The binder covers a mostly helical surface of a bacterial carboxymuconolactone decarboxylase, formed by the target's N-terminal region and an arginine-bearing helix from later in the chain. Small and nonpolar residues line the middle of this patch, with charged ones around them.

Target sequence: MSNDRYARGLGRLSEVHGMVGEGVLDEVRAIAPDFARMVVEFPYGDIHSRPGLSARDRQLAIVSALTAMGNVEAELVIHMRAALRTGVTRDELVEVVMQVAPYAGFPVTLNAILAAKRLFEDLDREAGREAAAE

Starting sequence of the 85-residue minibinder: SKEVEEVLKAIAEGKFTEKTAKKLAKKIKPTAEEAKEIIRKLAENGQLKSDVGYSFIGYLMRKLGEQGSDDDVLEIYELMKELKQ

This is the structural model for those sequences.
């Protein structure tokens, strides 16, 4: 009981976010270890790990919510990256963000579109650096 | 196991891409010791500090947790953290 949520959350967080997510978690642990544990246990151990919805669909729901919130670009980009890792294509990611506009308006949606564009550019640069580092 | 050996071979041969890792994850049911062997192999081949490495270790932890071994999951996580330096 005491560690089951944590263990389940660690597995899910690492699976979904990979290196970027582990890095953010370490940064939070440095100054707020109890909060880092909460981040592992509740969103990942309790919610993301539930059956009934795929990791892919969960990431689409998360991206939609963060797009609509606005002013959370760092979290939005981290979760867009996670969505791509679960098999969402770049075209699908843009479609999901566009779908938010009728319900949250153009400004937050345009910001999210541009954040996705910057993410795609970053990912292309990362791939280029990895290829060149050989 | 046969699936574990397939994973170790893919890592050693440089064929352990994210796509291949996801396919192998669906087939694998490792023991805790086999999971540690995979983590060490990822570290030896420079793939531990990568998206594919961390993501596959997440798959391993989930599989071990499904087998009811929370202590093994935590042990695997700590090994990953130690070897990433």
């Amino acid at each position: 009981m005491s560690n089951d949520r944590y263990a389940r959350g660690l597995g899910r967080l690492s699976e979904v976010h990979g290196m970027v997510g582990e890095g953010v978690l370490d940064e939070v642990r440095a100054i707020a270890p109890d909060f880092a544990r909460m981040v592992v246990e509740f969103p990942y151990g309790d919610i993301h790990s539930r059956p009934g919805l795929s990791a892919r669909d969960r990431q689409l729901a998360i991206v939609s919510a963060l797009t609509a919130m606005g002013n959370v670009e760092a979290e939005l980009v981290i979760h867009m990256r996670a969505a791509l890792r679960t098999g969402v294509t770049r075209d699908e990611l843009v479609e999901v963000v566009m779908q938010v506009a009728p319900y949250a308006g153009f400004p937050v949606t345009l910001n999210a579109i541009l954040a996705a564009k910057r993410l795609f550019e970053d990912l292309d640069r990362e791939a280029g650096r990895e290829a060149a580092a050989e | 196991s046969k699936e574990v050996e397939e994973v170790l071979k893919a890592i050693a041969e440089g064929k352990f891409t994210e796509k291949t890792a996801k396919k192998l994850a669906k087939k694998i049911k490792p023991t805790a010791e086999e999971a540690k062997e995979i983590i060490r192999k990822l570290a030896e081949n420079g793939q531990l500090k990568s998206d594919v490495g961390y993501s596959f270790i997440g798959y391993l932890m989930r599989k071990l947790g499904e087998q009811g071994s929370d202590d093994d999951v935590l042990e695997i996580y700590e090994l990953m953290k130690e070897l990433k330096q």

Binder helices 4 and 5 supply most of the starting contacts. Each mutant is made from the best design so far, called the reference, and compared with it. All structures and binding effects here are computed and still await testing at the bench.

If Gly65 is changed to Asp, the target is predicted to find the binder a tighter partner. Glycine at this helix 4 position makes no steady contact, whereas aspartate rests against target Arg8, whose positive charge probably suits it. This mutant becomes the reference.

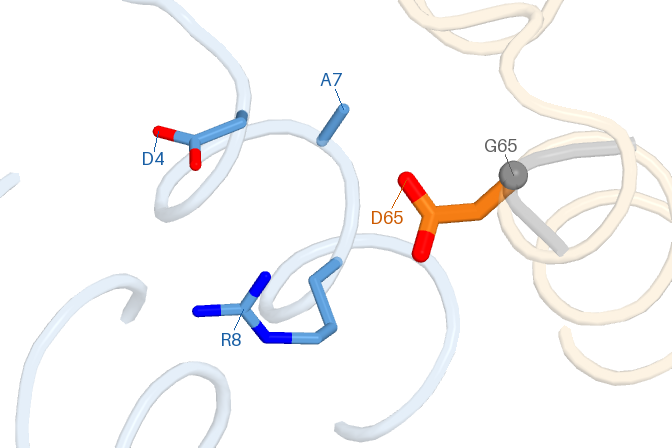
Gly65 to Asp, with the old residue in gray, the new side chain in orange and target Asp4, Ala7 and Arg8 in blue. These views use one predicted model apiece and draw its polar contacts as dashes; some don't hold up in repeat predictions, and the text doesn't count them.

Think of Tyr59 to Asn with Asp65 to Gln as a downgrade to predicted binding. Asn59 only grazes target Glu15, where the tyrosine packs. Gln65 lies against target Ala7 and Arg8 but offers the arginine no opposite charge. Either change could be responsible, and neither is kept.

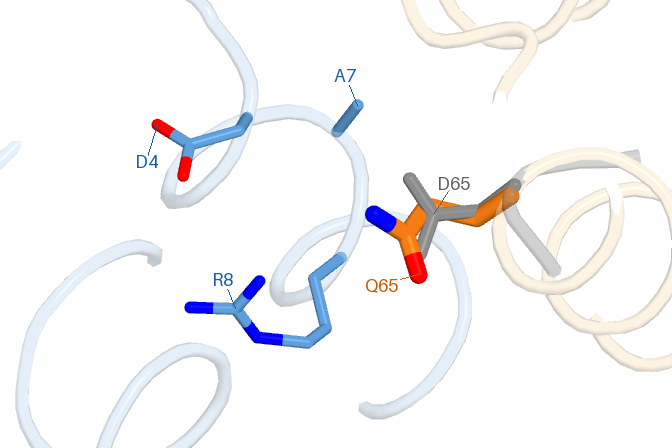
Asp65 to Gln, beside target Asp4, Ala7 and Arg8.

The computed effect of Lys27 to Glu with Asp51 to Asn is unfavorable. Position 27 has no steady contact either way. Asp51, on helix 4, hydrogen-bonds with the target's Met19 backbone and Arg85, while asparagine merely brushes them, making this the likelier cause.

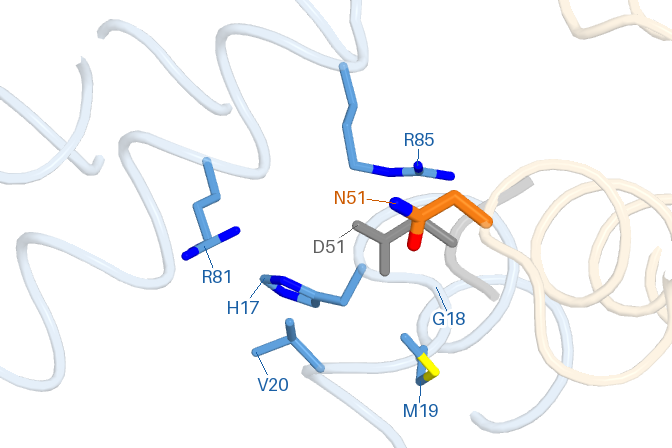
Asp51 to Asn, near target Met19, Arg81 and Arg85.

With Ser55 to Ala, Met61 to Gly and Leu74 to Ile built in, the binder is expected to be a far looser partner. It can no longer be placed reliably on the target. In the reference, Ser55 hydrogen-bonds to target Glu15 and Arg85, Met61 covers target Gly11, and Leu74 meets target Asn3 and Tyr6. Glycine may also weaken helix 4, but the effects cannot be separated.

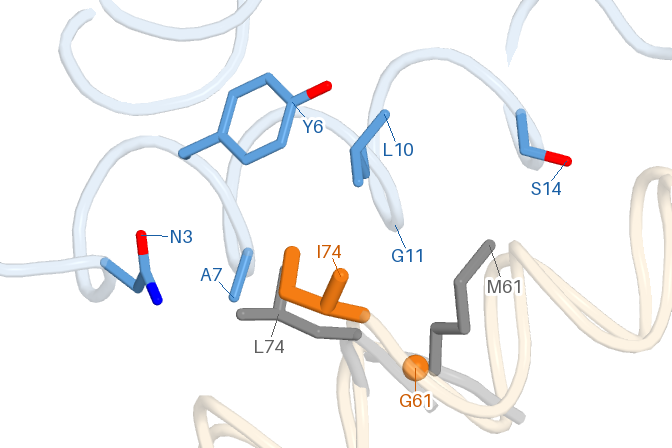
Leu74 to Ile and Met61 to Gly, with target Asn3, Tyr6 and Gly11.

Glu34 to Asp with Gly53 to Ala amounts to a large upgrade in modelled binding. Neither position, on helices 3 and 4 respectively, steadily touches the target before or after. Binder Asp51 gains a hydrogen bond to the target's Val20 backbone and binder Met80 leaves target Glu22, which hardly explains so large a gain. Alanine may steady helix 4, though it is not tested alone. Both changes enter the reference.

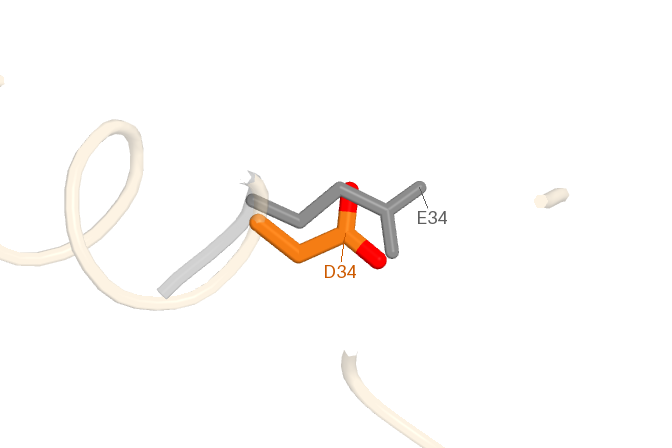
Glu34 to Asp, with no target residue near enough to draw.

For Lys22 to Arg, Tyr59 to Ser and Leu74 to Lys together, the predicted effect on binding is favorable. Ser59 replaces packing against target Glu15 with a hydrogen bond. Lys74, on helix 5, trades contact with target Asn3 and Tyr6 for a salt bridge to target Asp4. These polar pairings may outweigh the hydrogen bond that position 22 loses to the target's Arg85 backbone. All three changes are carried forward.

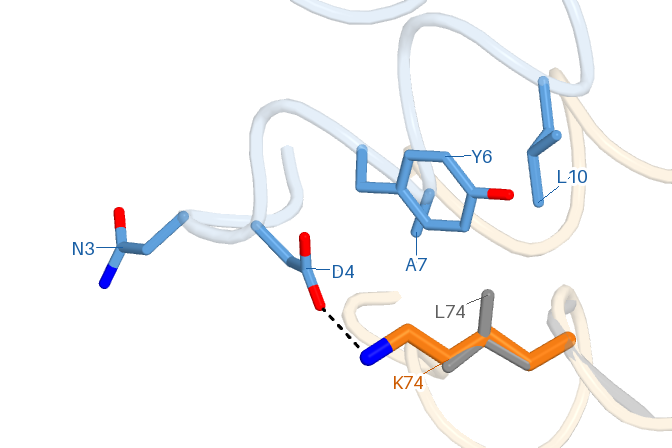
Leu74 to Lys, among target Asn3, Asp4 and Tyr6.

If Asp65 is changed to Lys, the modelled partnership becomes far looser. In the current reference, Asp65 hydrogen-bonds with target Ser2 as well as touching Arg8. Lysine reaches target Asp4 for a salt bridge, but gives up Ser2 and brings positive charge close to Arg8. Binder Glu66 and Asp70 also lose their bonds to the target's N-terminus, so Asp65, which stays, may organize this corner.

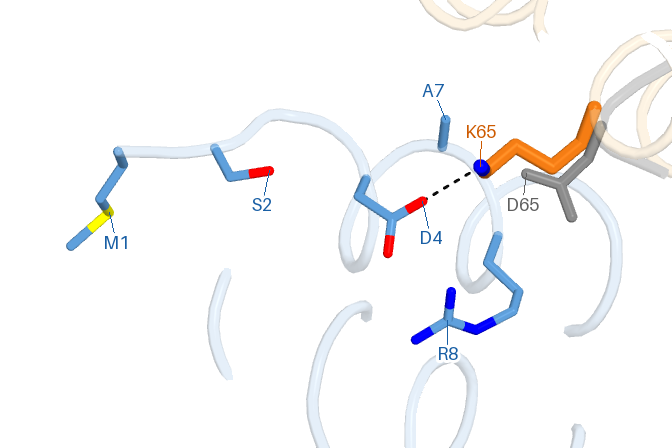
Asp65 to Lys, with target Met1, Ser2, Asp4 and Arg8.

Think of Tyr54 to Ile with Lys81 to Arg as a large predicted downgrade. No dependable bound structure emerges. The reference's Tyr54 ring lies across target Gly18, Met19 and Glu22, a surface that branched isoleucine may cover poorly. Arginine keeps the charge that Lys81 pairs with target Asp26, so suspicion falls more on position 54.

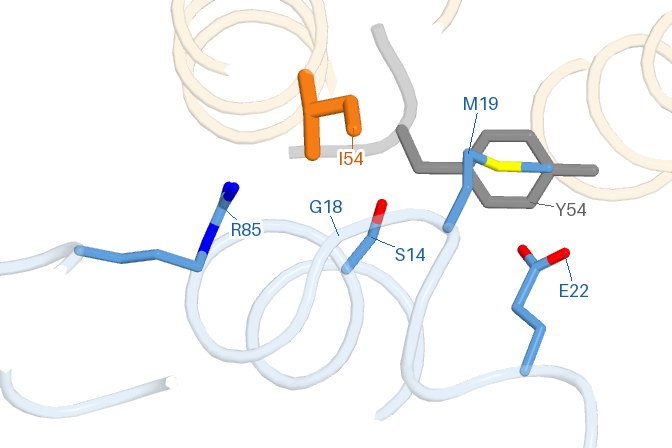
Tyr54 to Ile, beside target Gly18, Met19 and Glu22.

The computed effect of Ser55 to His, Val73 to Met and Lys84 to Tyr is strongly unfavorable. The binder's placement becomes uncertain. Ser55 and Val73 sit against target Glu15 and Ala7 respectively, where larger side chains may not fit, while Lys84 only skims target Asp26.

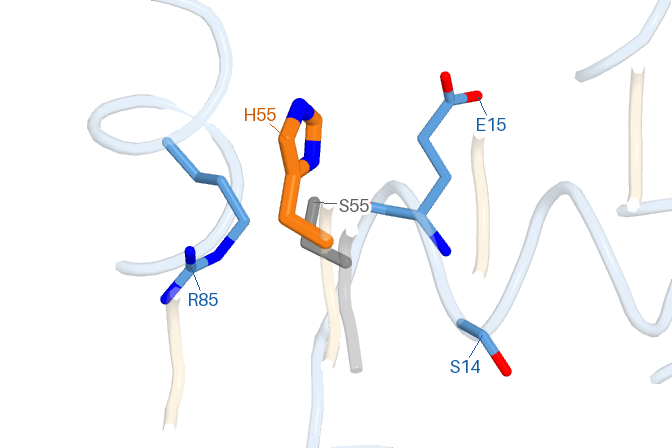
Ser55 to His, laid onto the reference's pose, with target Ser14, Glu15 and Arg85.

Change Glu18 to Val, and the target is expected to find the binder a much looser partner. Glutamate reaches from helix 2 to form a salt bridge with target Arg85, whereas valine makes no lasting contact. Binder Glu66 also loses its backbone bond to target Met1. Because the change comes alone, it argues that this charge pair matters.

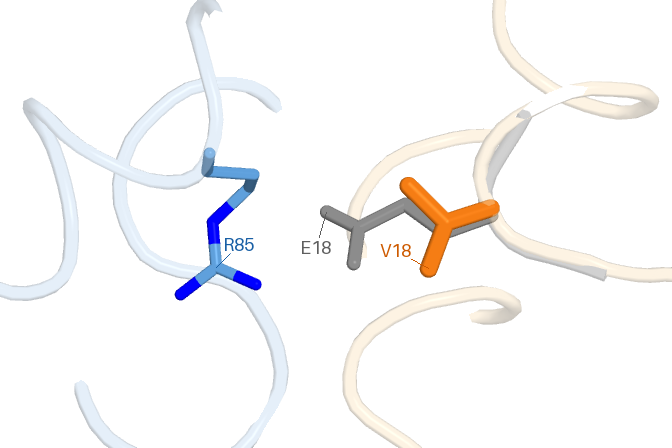
Glu18 to Val, with target Arg85.

Ser50 to Gln with Tyr77 to Ala is a steep downgrade in predicted binding. The complex cannot be modelled with confidence. Loop residue Ser50 scarcely meets target Met19, but Tyr77 on helix 5 packs against target Leu10, Glu22 and Arg29 and hydrogen-bonds to the charged pair. Losing that ring and hydroxyl is the more plausible cause.

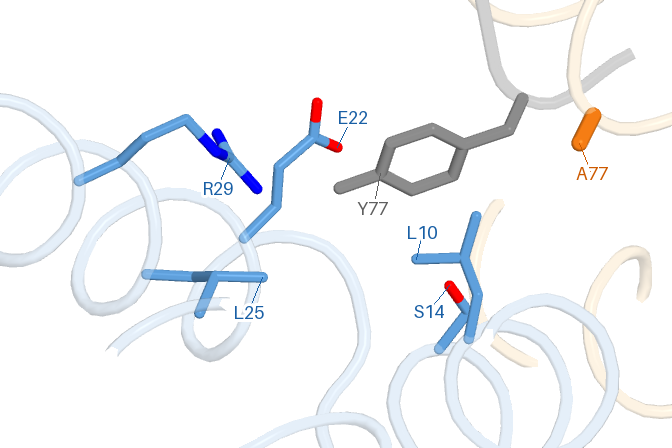
Tyr77 to Ala, near target Leu10, Glu22 and Arg29.

For Glu13 to Asp, Arg22 to Lys and Ser55 to Asp, the expected effect is very unfavorable. Their new contacts cannot be read reliably. Glu13 has no steady target contact and Lys22 restores the starting residue, which points toward Asp55: it would put a negative charge beside target Glu15.

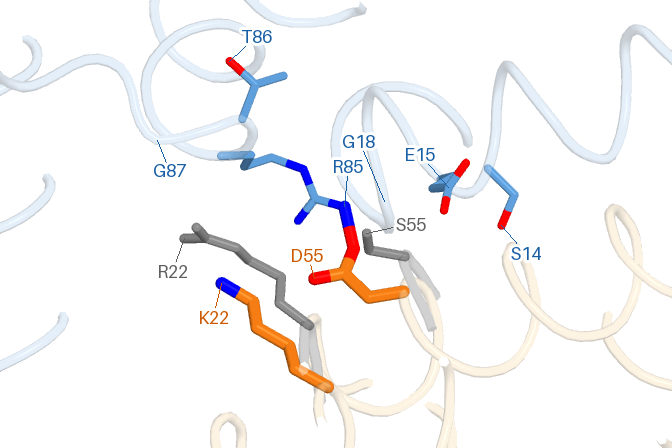
Ser55 to Asp and Arg22 to Lys, with target Glu15, Arg85 and Thr86.

If Lys81 is changed to Tyr, the prediction is a looser partner. Tyrosine still touches target Asp26 but cannot form lysine's salt bridge. That bridge seems worth more than relief from the like charge of nearby target Arg29, and Lys81 stays.

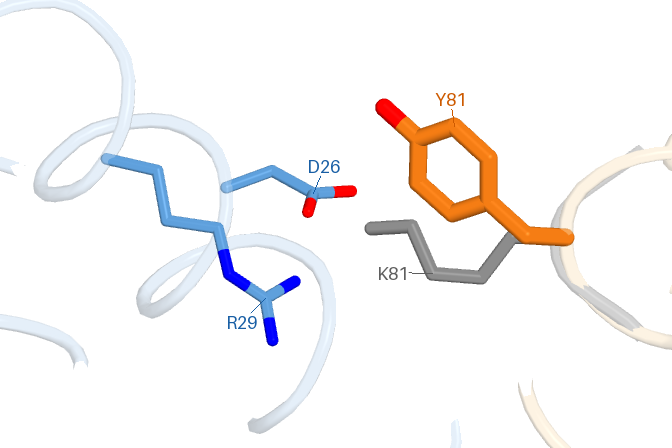
Lys81 to Tyr, beside target Asp26 and Arg29.

Think of Ser50 to Trp with Glu66 to Ile as a major downgrade to computed binding. No trustworthy arrangement of the pair results. Tryptophan may crowd the loop near target Met19, or isoleucine may disturb the backbone bond from Glu66 to target Met1, but the cause is unresolved.

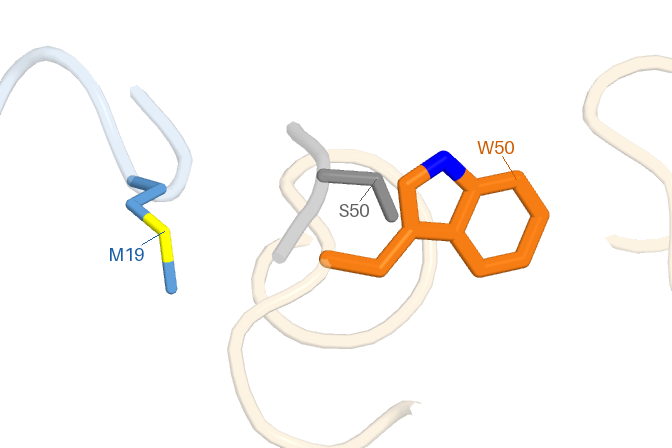
Ser50 to Trp, with target Met19.

The predicted effect of Lys74 to Arg on binding is roughly null. Arginine leans on target Tyr6 instead of pairing with Asp4, and binder Glu66 loses its bond to target Met1. The new packing may offset those losses. The reference keeps lysine.

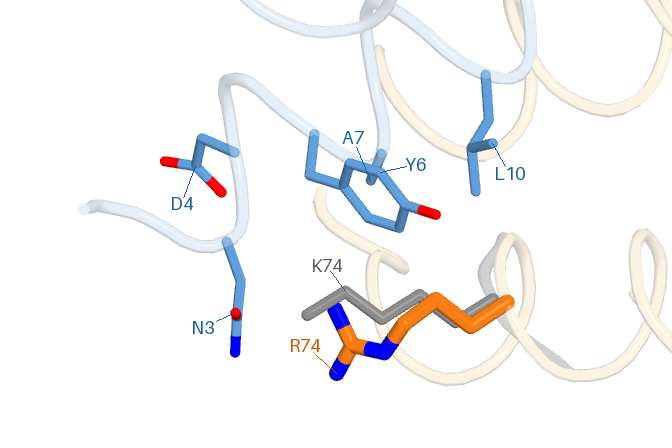
Lys74 to Arg, near target Asp4 and Tyr6.

With Arg22 to Glu, Tyr54 to Phe and Asp70 to Tyr engineered in, the binder is modelled as a far looser partner. Position 22 remains marginal, and Phe54 keeps the tyrosine's packing. Tyr70 hydrogen-bonds to target Asn3 instead of Ser2, while binder Asp65 and Glu66 lose hydrogen bonds to target Ser2 and Met1. Disruption around the N-terminus is thus a reasonable, unproven explanation.

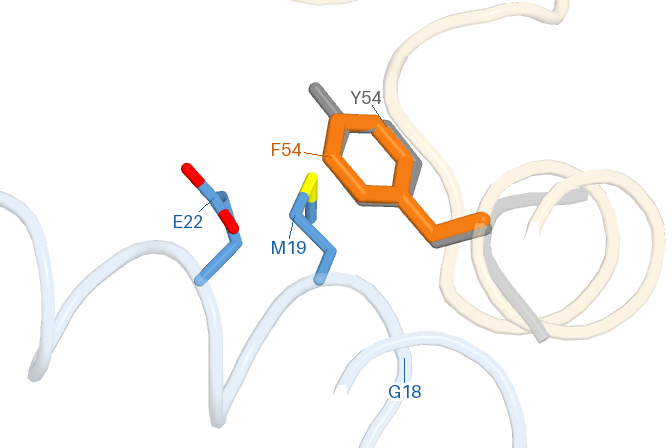
Tyr54 to Phe, with target Gly18, Met19 and Glu22.

The best design overall carries Lys22 to Arg, Glu34 to Asp, Gly53 to Ala, Tyr59 to Ser, Gly65 to Asp and Leu74 to Lys. It is predicted to bind far better than the start, with a confidently modelled interface.

Final sequence: SKEVEEVLKAIAEGKFTEKTARKLAKKIKPTAEDAKEIIRKLAENGQLKSDVAYSFIGSLMRKLDEQGSDDDVKEIYELMKELKQ

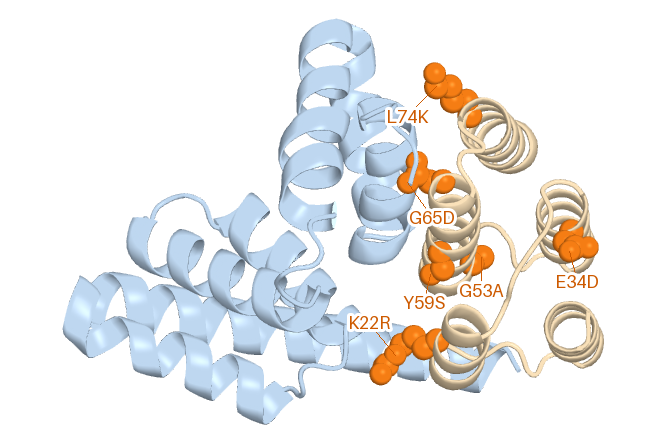
The final complex, with the target in pale blue, the binder in pale orange and side chains that differ from the start as orange spheres.

The predictions favor a binder that answers this target's charges locally: Glu18 and Asp51 facing target Arg85, Asp65 by target Arg8 and Ser2, and Lys81 facing target Asp26. Binder position 74 accepts lysine or arginine. On the less direct evidence of combined changes, they also favor aromatic rings at 54 and 77, a small serine at 55 against target Glu15, Asp70 at the target's N-terminus, and possibly helix-friendly alanine at 53. They weigh against removing those charge pairs, placing a positive side chain at 65, putting bulk or negative charge at 55, and stripping the rings from the center of the interface.